# Mutating a nanobody against the GCN5 bromodomain

The target was the bromodomain of the histone acetyltransferase GCN5 from *Yarrowia lipolytica*: PHFAVMQHVLSELQNHASAWPFAQAVNRDEVPDYYEVIKEPMDLSTMEQRLEADSYKTMEEFVYDARLVFNNCRAYNNETTTYYKNANKLEKFMVAKIKEI

The starting binder was a 124-residue nanobody: EVQLVESGGGLVQPGGSLRLSCAASGFTSGISEMGWFRQAPGQEREFVALINYVYRGTDYSDSAKGRFTISRDNAKNTVYLQMNSLKPEDTGVYFCAAAVKSVGGDGVDGWDYWGQGTQVTVSS

A model of the two together, with the target as the first chain:
Amino acid sequence: PHFAVMQHVLSELQNHASAWPFAQAVNRDEVPDYYEVIKEPMDLSTMEQRLEADSYKTMEEFVYDARLVFNNCRAYNNETTTYYKNANKLEKFMVAKIKEI
Amino acid sequence: EVQLVESGGGLVQPGGSLRLSCAASGFTSGISEMGWFRQAPGQEREFVALINYVYRGTDYSDSAKGRFTISRDNAKNTVYLQMNSLKPEDTGVYFCAAAVKSVGGDGVDGWDYWGQGTQVTVSS
Repeated sequence: PHFAVMQHVLSELQNHASAWPFAQAVNRDEVPDYYEVIKEPMDLSTMEQRLEADSYKTMEEFVYDARLVFNNCRAYNNETTTYYKNANKLEKFMVAKIKEI
Repeated sequence: EVQLVESGGGLVQPGGSLRLSCAASGFTSGISEMGWFRQAPGQEREFVALINYVYRGTDYSDSAKGRFTISRDNAKNTVYLQMNSLKPEDTGVYFCAAAVKSVGGDGVDGWDYWGQGTQVTVSS
């Protein structure tokens, strides 16, 4: 069902070369000001936790969280940075994977 | 008052090593990224290395890869640049930079604070 599809897509995202900036939540103790700028933080590990907790009822809910990962990065980082470019590459990859389904 | 103070520069022979330090003080916001840039006489300031606190990674210019290592102390208020296998073309003034509330990256425009620089001279 949808869980298996979401799990596959998430696994593919996590294994992608461009995914490393988004693997874990930003450390609130080290960079507290990130959380003042980014109001809906999201990362791939948090998405995995939500998926395993059966929190995504539709593909649309899953994609919403994935878009948070990419949009937060593009909001926080300048477009010339490696991080911004990784978000673009990973988003294109995700869209392509979802279309294969 | 926000300050970045570099130290550790000096004169060294080709093949030698130096360790640069940058002490950050006076920051009331969390530092998002620290970096090292250098400027040779008559040249533009160029990227050498960075350490990102948001995403927990490092990056290096092509000329620094394999020879230089950026690191930070446990208090995260000091960053280091270990420079090995130094060459005459590494000669220049090395500047520390810090970014808050955003990241700096490999261009000079993204950095909020700069140190005064420390001279590195690689010559026989």

None of these binders was made or tested, so every structure and binding effect is a prediction. Residues are numbered sequentially along each chain, without an antibody numbering scheme.

The site combined loops and helices. In the starting model, the binder's CDR2 set V54 against target V26, V31, Y34 and Y76, while its Y55 lay against target P21 and Y83 and hydrogen-bonded to N77. Target Y83 also formed hydrogen bonds with binder E33 and N52, and touched V103 of CDR3.

Each design was built on the best one so far, called the baseline, and compared with it.

## V103N

Basically, V103N pushed predicted binding downward. The valine in CDR3 had rested against target N77 and Y83, whereas asparagine only grazed T81 and T82. The polar amide was probably a poor substitute beside an aromatic ring, and valine stayed.

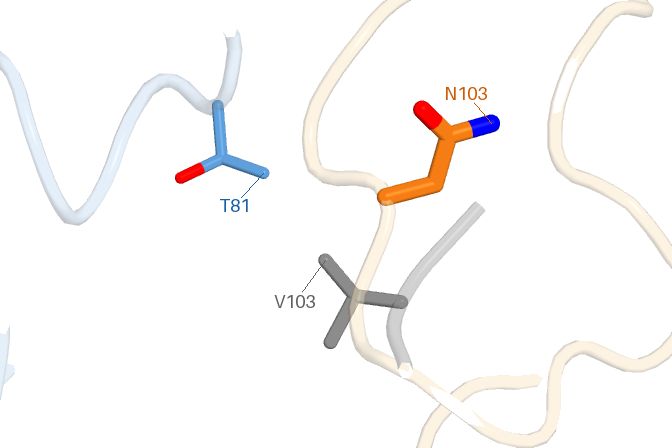
V103N near target T81, with the old binder laid onto the new pose, the old side chain gray, the new one orange and the target blue. The close-ups each come from a single predicted structure, whose polar contacts are dashed; a bond that most other predictions lack is treated as absent in the text.

## Y55F/G57Y/G105T

The computed binding call for Y55F/G57Y/G105T was a large loss. The variant could not be placed reliably on the target, so its contacts were unknown. Phenylalanine lacks the hydroxyl that binder Y55 could offer target N77, and tyrosine added bulk where binder G57 had brushed target W20. Either might have hurt, as might the threonine in CDR3.

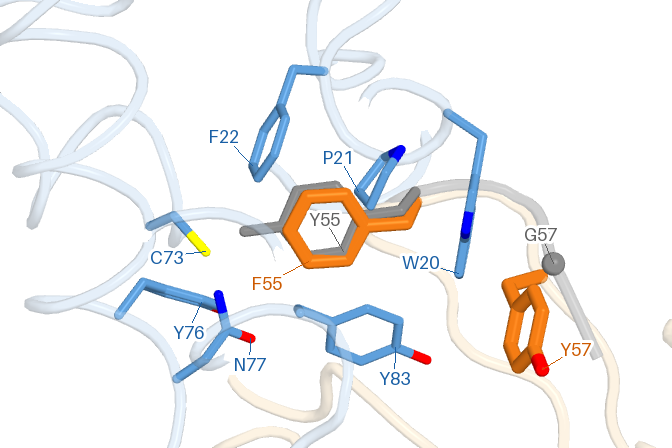
Y55F and G57Y with target residues including W20, P21, N77 and Y83.

## Y53I

Once Y53I was in place, the binder was predicted to hold the target more loosely. The CDR2 tyrosine had only skimmed target E30 and V31, and isoleucine settled against V31. That closer contact did not pay, perhaps because a purely hydrophobic group was a poor neighbor for the acidic E30.

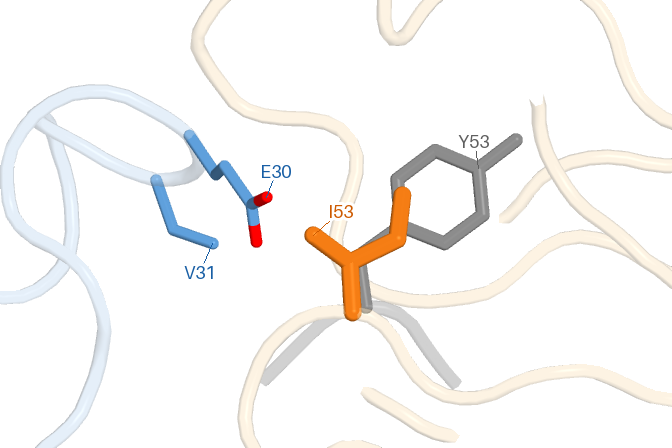
Y53I beside target E30 and V31.

## R56Q

The modelled interaction between the target and the R56Q variant benefited. In CDR2, arginine had hydrogen-bonded to the backbone of target A25, while glutamine made only light contact with target N27. Those contacts did not explain the gain, though a shorter, neutral side chain may cost less to pull out of water. R56Q became the baseline.

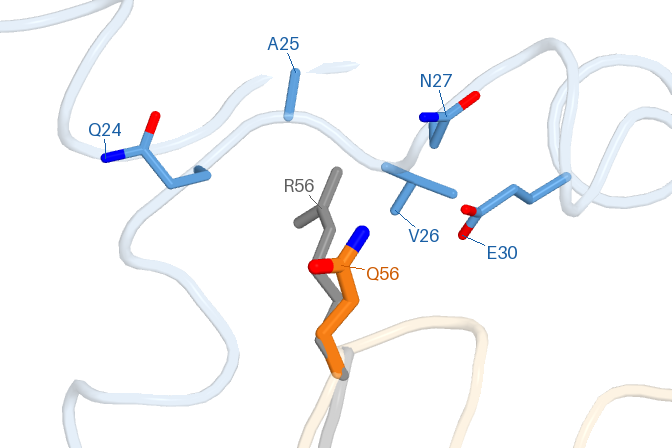
R56Q alongside target Q24, A25, V26, N27 and E30.

## Q56R/V103A/W111Y

Taken together, Q56R/V103A/W111Y drove predicted binding sharply downward. Arginine recovered its bond to target A25, alanine grazed target T81 as valine did in the new baseline, and binder position 111 still had no lasting contact. Elsewhere, a backbone hydrogen bond between binder G104 and target T82 disappeared. Undoing R56Q plausibly contributed, but the mutations' separate shares were unknown.

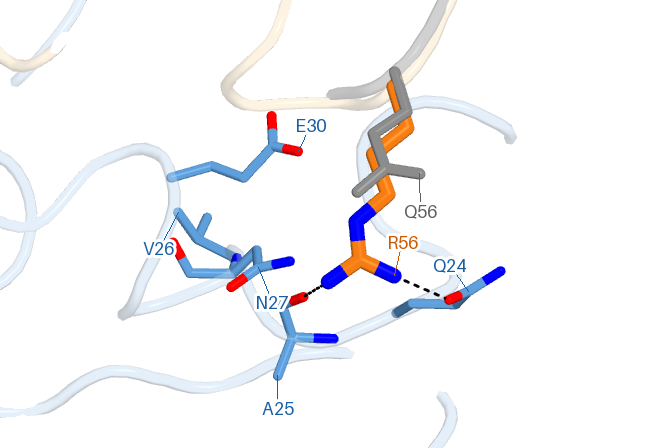
Q56R with the target loop residues Q24 to N27 and E30.

## G105A/G107N/V108L

For G105A/G107N/V108L, the predicted verdict on binding was a gain. None of these CDR3 positions had engaged the target consistently. Now the backbone of A105 hydrogen-bonded to target T82 and N107 bonded to target T80, while L108 remained without a stable partner.

Binder E33 also gained packing against target Y83, binder Y55 met target V26, and binder Q56 bonded to the backbone of target A25. In exchange, binder V54 lost its packing with target Y34 and Y76, and binder G104 its bond to target T82. Replacing flexible glycines may have steadied CDR3 along the threonine-rich target loop, though no single mutation could take the credit. All three joined the baseline.

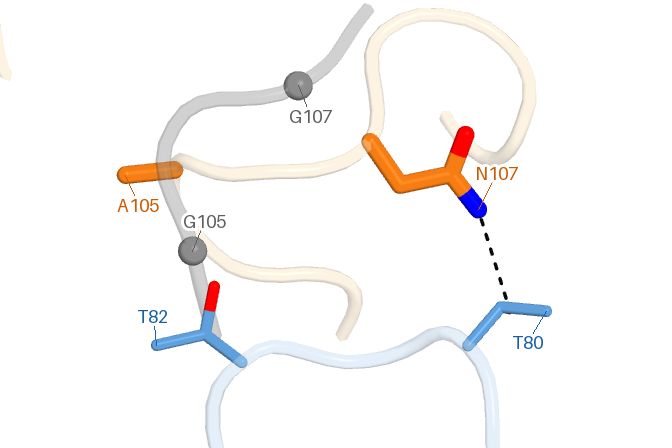
G105A and G107N near target T80 and T82, with the old binder laid onto the new pose.

## G104S

With G104S introduced, the binder was expected to bind far more loosely. Glycine had lightly touched target T82 and Y83. Serine instead packed against and hydrogen-bonded to target T80, and the binder shifted. Binder S32 gained a bond to target Y76 and binder V54 recovered its earlier packing, but target Y83 lost its packing with binder E33 and its bond to binder N52. Binder Y55 also left target V26. The loop may have needed glycine's small size or backbone freedom here.

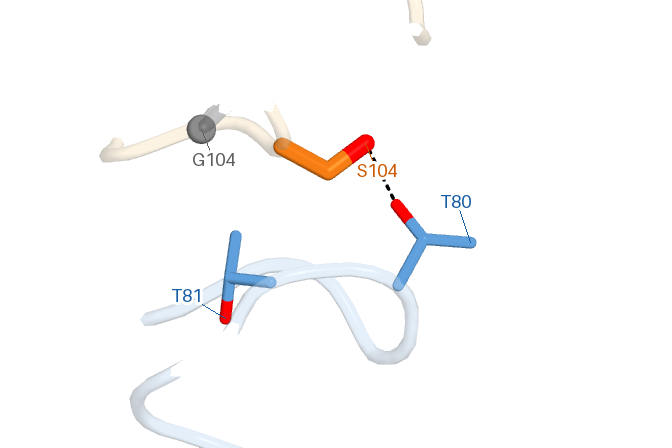
G104S near target T80 and T81, with the old binder laid onto the new pose.

## G57A

The predicted interaction suffered with G57A. The added methyl group turned a glancing contact between CDR2 and target W20 into real packing, so the contacts gave no clear reason for the loss. Glycine may have allowed a backbone shape that alanine strained, and it stayed in the baseline.

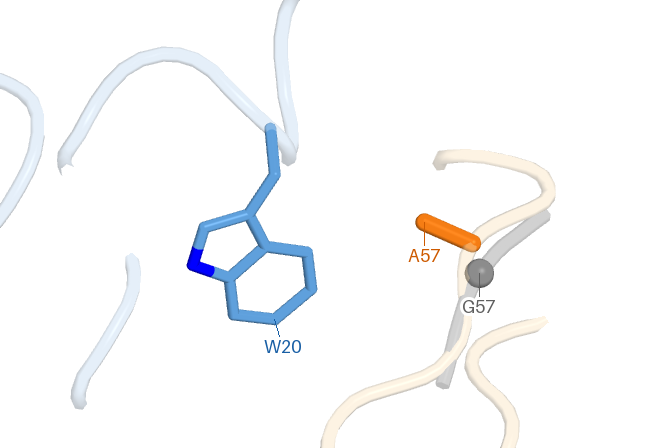
G57A beside target W20.

## Y53K

In short, Y53K moved computed binding upward. Like tyrosine, lysine only skimmed target E30 and V31. Binder N52 even lost its packing with target Y83, and framework R72 its salt bridge to target E30. A positive charge near that acidic loop might have helped at a distance, which would also fit isoleucine's poorer result, but lysine formed no salt bridge. Y53K was carried forward.

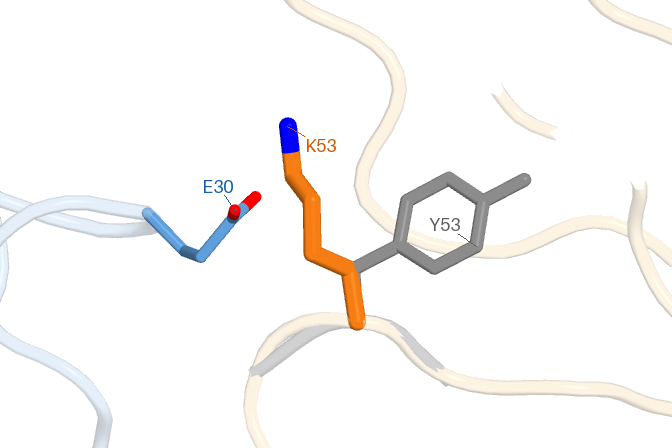
Y53K beside target E30.

## V103A

The binding prediction for V103A alone was a heavy loss. By now, binder V103 shared a backbone-to-backbone hydrogen bond with target T82, and alanine kept it, leaving the drop unexplained by contacts. Valine's branched side chain favors an extended backbone, so it may have shaped CDR3 in a way that neither alanine nor asparagine could.

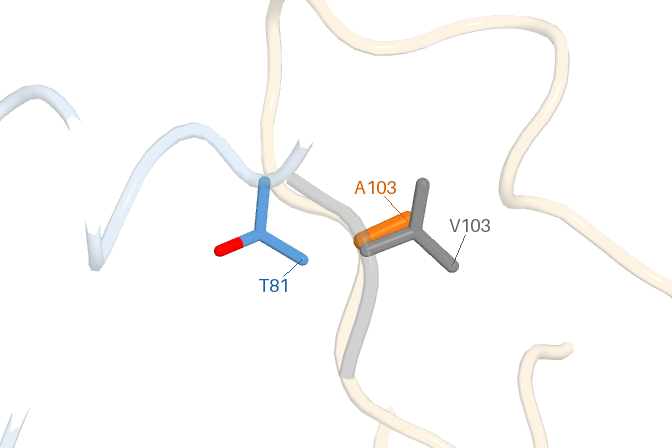
V103A near target T81.

## G104K

Once it carried G104K, the binder had a far weaker predicted grip. Glycine had sat at the edge of target T82 and Y83, but the lysine variant found no dependable binding position. Together with the serine result, this suggested that the loop had little tolerance for a side chain here.

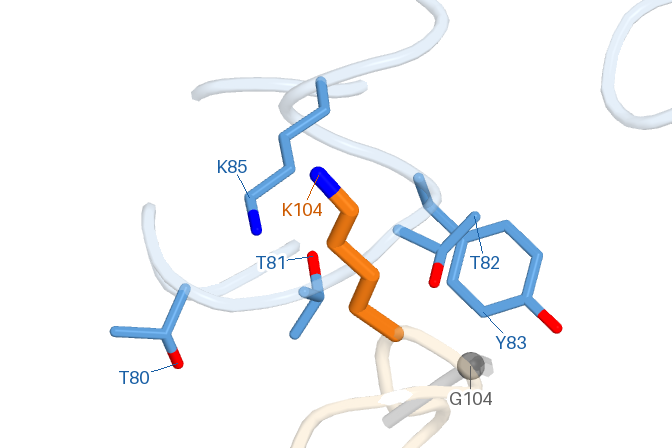
G104K laid onto the earlier design's pose, with target T80 to Y83 and K85.

## D106S

The computed interaction suffered badly under D106S. Like aspartate, serine hydrogen-bonded from CDR3 to target T82 through its backbone and side chain, although binder Q56 lost its packing against target Q24. That hardly accounted for so large a drop. Aspartate's negative charge may have complemented nearby target K85, though no salt bridge was seen.

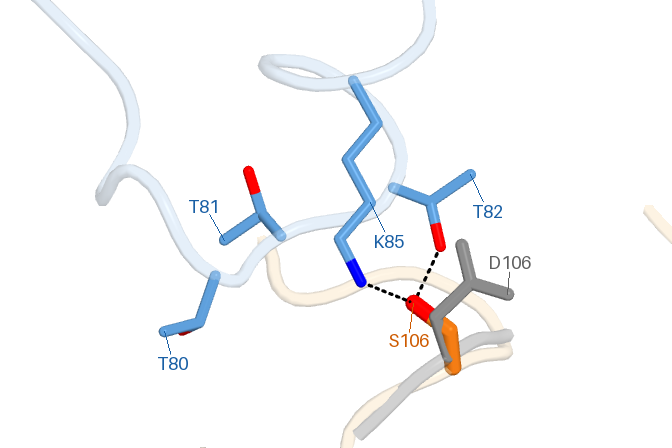
D106S with target T80, T81, T82 and K85.

## Y55W

Basically, Y55W sent predicted binding steeply downward. Tyrosine had nestled among target P21, V26 and Y83 while hydrogen-bonding to N77. Tryptophan extended the packing to target W20, Y34, Y76 and N77, but gave up that hydrogen bond. Binder N52 also lost its bond to target Y83, while binder K101 gained one to the backbone of target Y76. A well-placed hydroxyl apparently mattered more in this pocket than a larger ring.

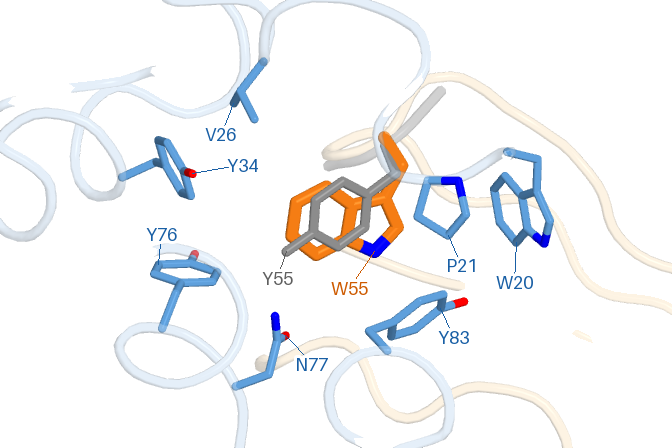
Y55W among target W20, P21, V26, Y34, Y76, N77 and Y83.

## E33Y/Y55I/G57Y

The modelled binding call for E33Y/Y55I/G57Y was a large loss. No trustworthy complex emerged. The mutations replaced the binder side chains that had bonded to target Y83 and N77 from positions 33 and 55, and put a bulky ring near target W20. Any of these could have upset the fit.

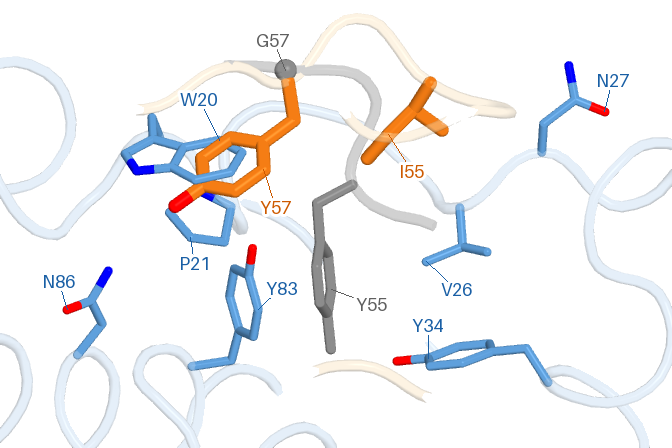
Y55I and G57Y laid onto the earlier design's pose, with target residues including W20, P21, V26 and Y83.

## E33M

With E33M in CDR1, the binder was predicted to bind much more loosely. Glutamate had both leaned on target Y83 and hydrogen-bonded to it, whereas the variant's placement was uncertain. Methionine has similar reach but is a poor hydrogen-bond acceptor, which suggested that the carboxylate mattered.

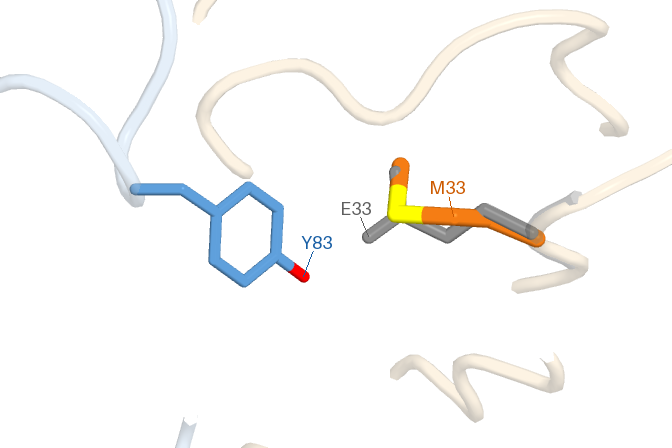
E33M laid onto the earlier design's pose beside target Y83.

## E33L

The expected interaction between the target and the E33L variant suffered greatly. Again, the binder could not be positioned with confidence. Leucine's side chain cannot accept a hydrogen bond from target Y83, supporting the idea that hydrophobic bulk was no replacement for glutamate.

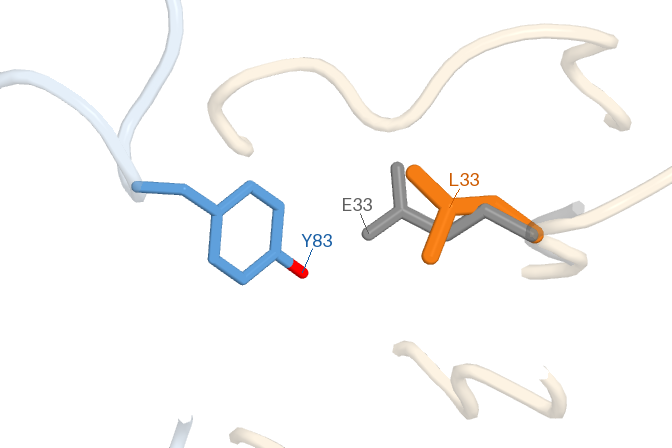
E33L laid onto the earlier design's pose beside target Y83.

## K53Y/G57T/V103A

As a group, K53Y/G57T/V103A pushed computed binding far down. Binder position 53 still skimmed target E30 and V31, and T57 pressed against target W20 and Y83. Binder A103 lost the backbone bond to target T82, only brushing N78, T80 and T81.

The binder shifted, gaining CDR1 hydrogen bonds to target D33 and Y76 while its E33 and N52 lost theirs to target Y83. The result agreed with earlier single mutations favoring K53, G57 and V103 in the binder.

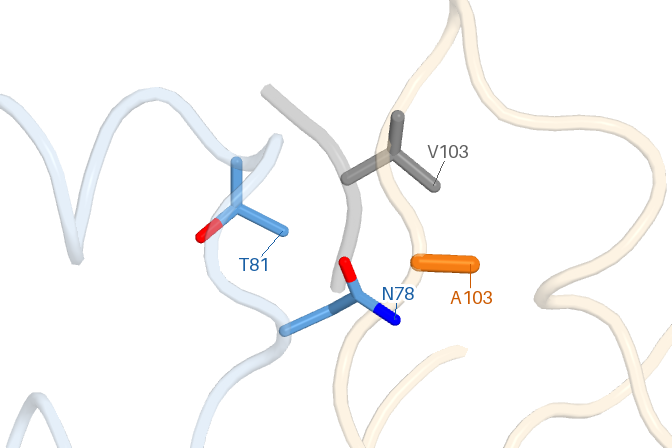
V103A near target N78 and T81.

## E33M/Y55W/D106Y

The binding prediction for E33M/Y55W/D106Y was a severe loss. The original side chains had hydrogen-bonded to target Y83, N77 and T82, respectively, and the variant gave no reliable structure to inspect. E33M and Y55W had each been costly alone, so D106Y's own effect remained unknown.

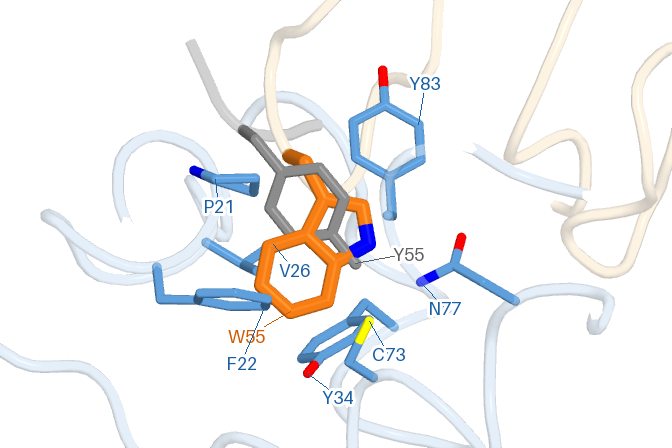
Y55W with target residues including P21, V26, N77 and Y83.

## What this target wanted from a binder

The best design overall was Y53K/R56Q/G105A/G107N/V108L, with far better predicted binding than the start: EVQLVESGGGLVQPGGSLRLSCAASGFTSGISEMGWFRQAPGQEREFVALINKVYQGTDYSDSAKGRFTISRDNAKNTVYLQMNSLKPEDTGVYFCAAAVKSVGADNLDGWDYWGQGTQVTVSS

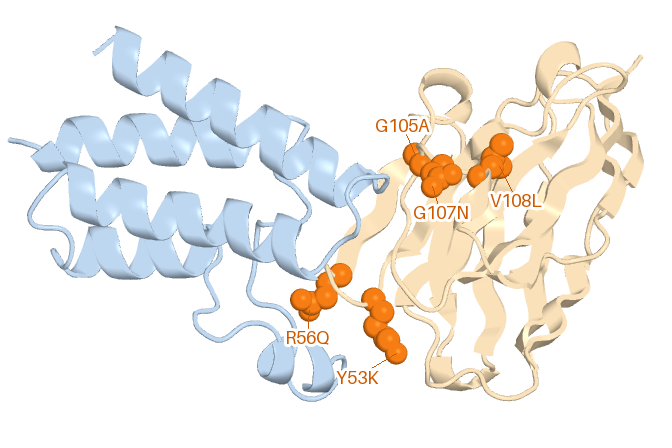
The whole final complex, with the target pale blue, the binder pale orange and side chains that differ from the start as orange spheres.

The predictions favored an interface built around target Y83 and N77. Binder position 33 did best as glutamate, bonding to Y83 alongside binder N52, and position 55 as tyrosine, combining ring packing with a bond to N77. Around them, binder V54 covered target V26, V31 and Y76, binder D59 met target W20, and binder S102 met target Y83, though these positions were never varied. Elsewhere in CDR2, the models preferred lysine at 53 and neutral glutamine at 56.

They also favored a CDR3 that hydrogen-bonded along the target's threonine loop, with binder V103, A105 and D106 engaging T82 and binder N107 engaging T80. Branched valine at 103 and acidic aspartate at 106 were preferred even over replacements that kept the same bonds.

The binder changes to avoid, by these predictions, were hydrophobic replacements at 33, isoleucine at 53, tryptophan at 55, and side chains in place of G57 or G104. Extra packing repeatedly failed to improve computed binding, especially when the hydrogen bonds to target Y83 or N77 were disturbed.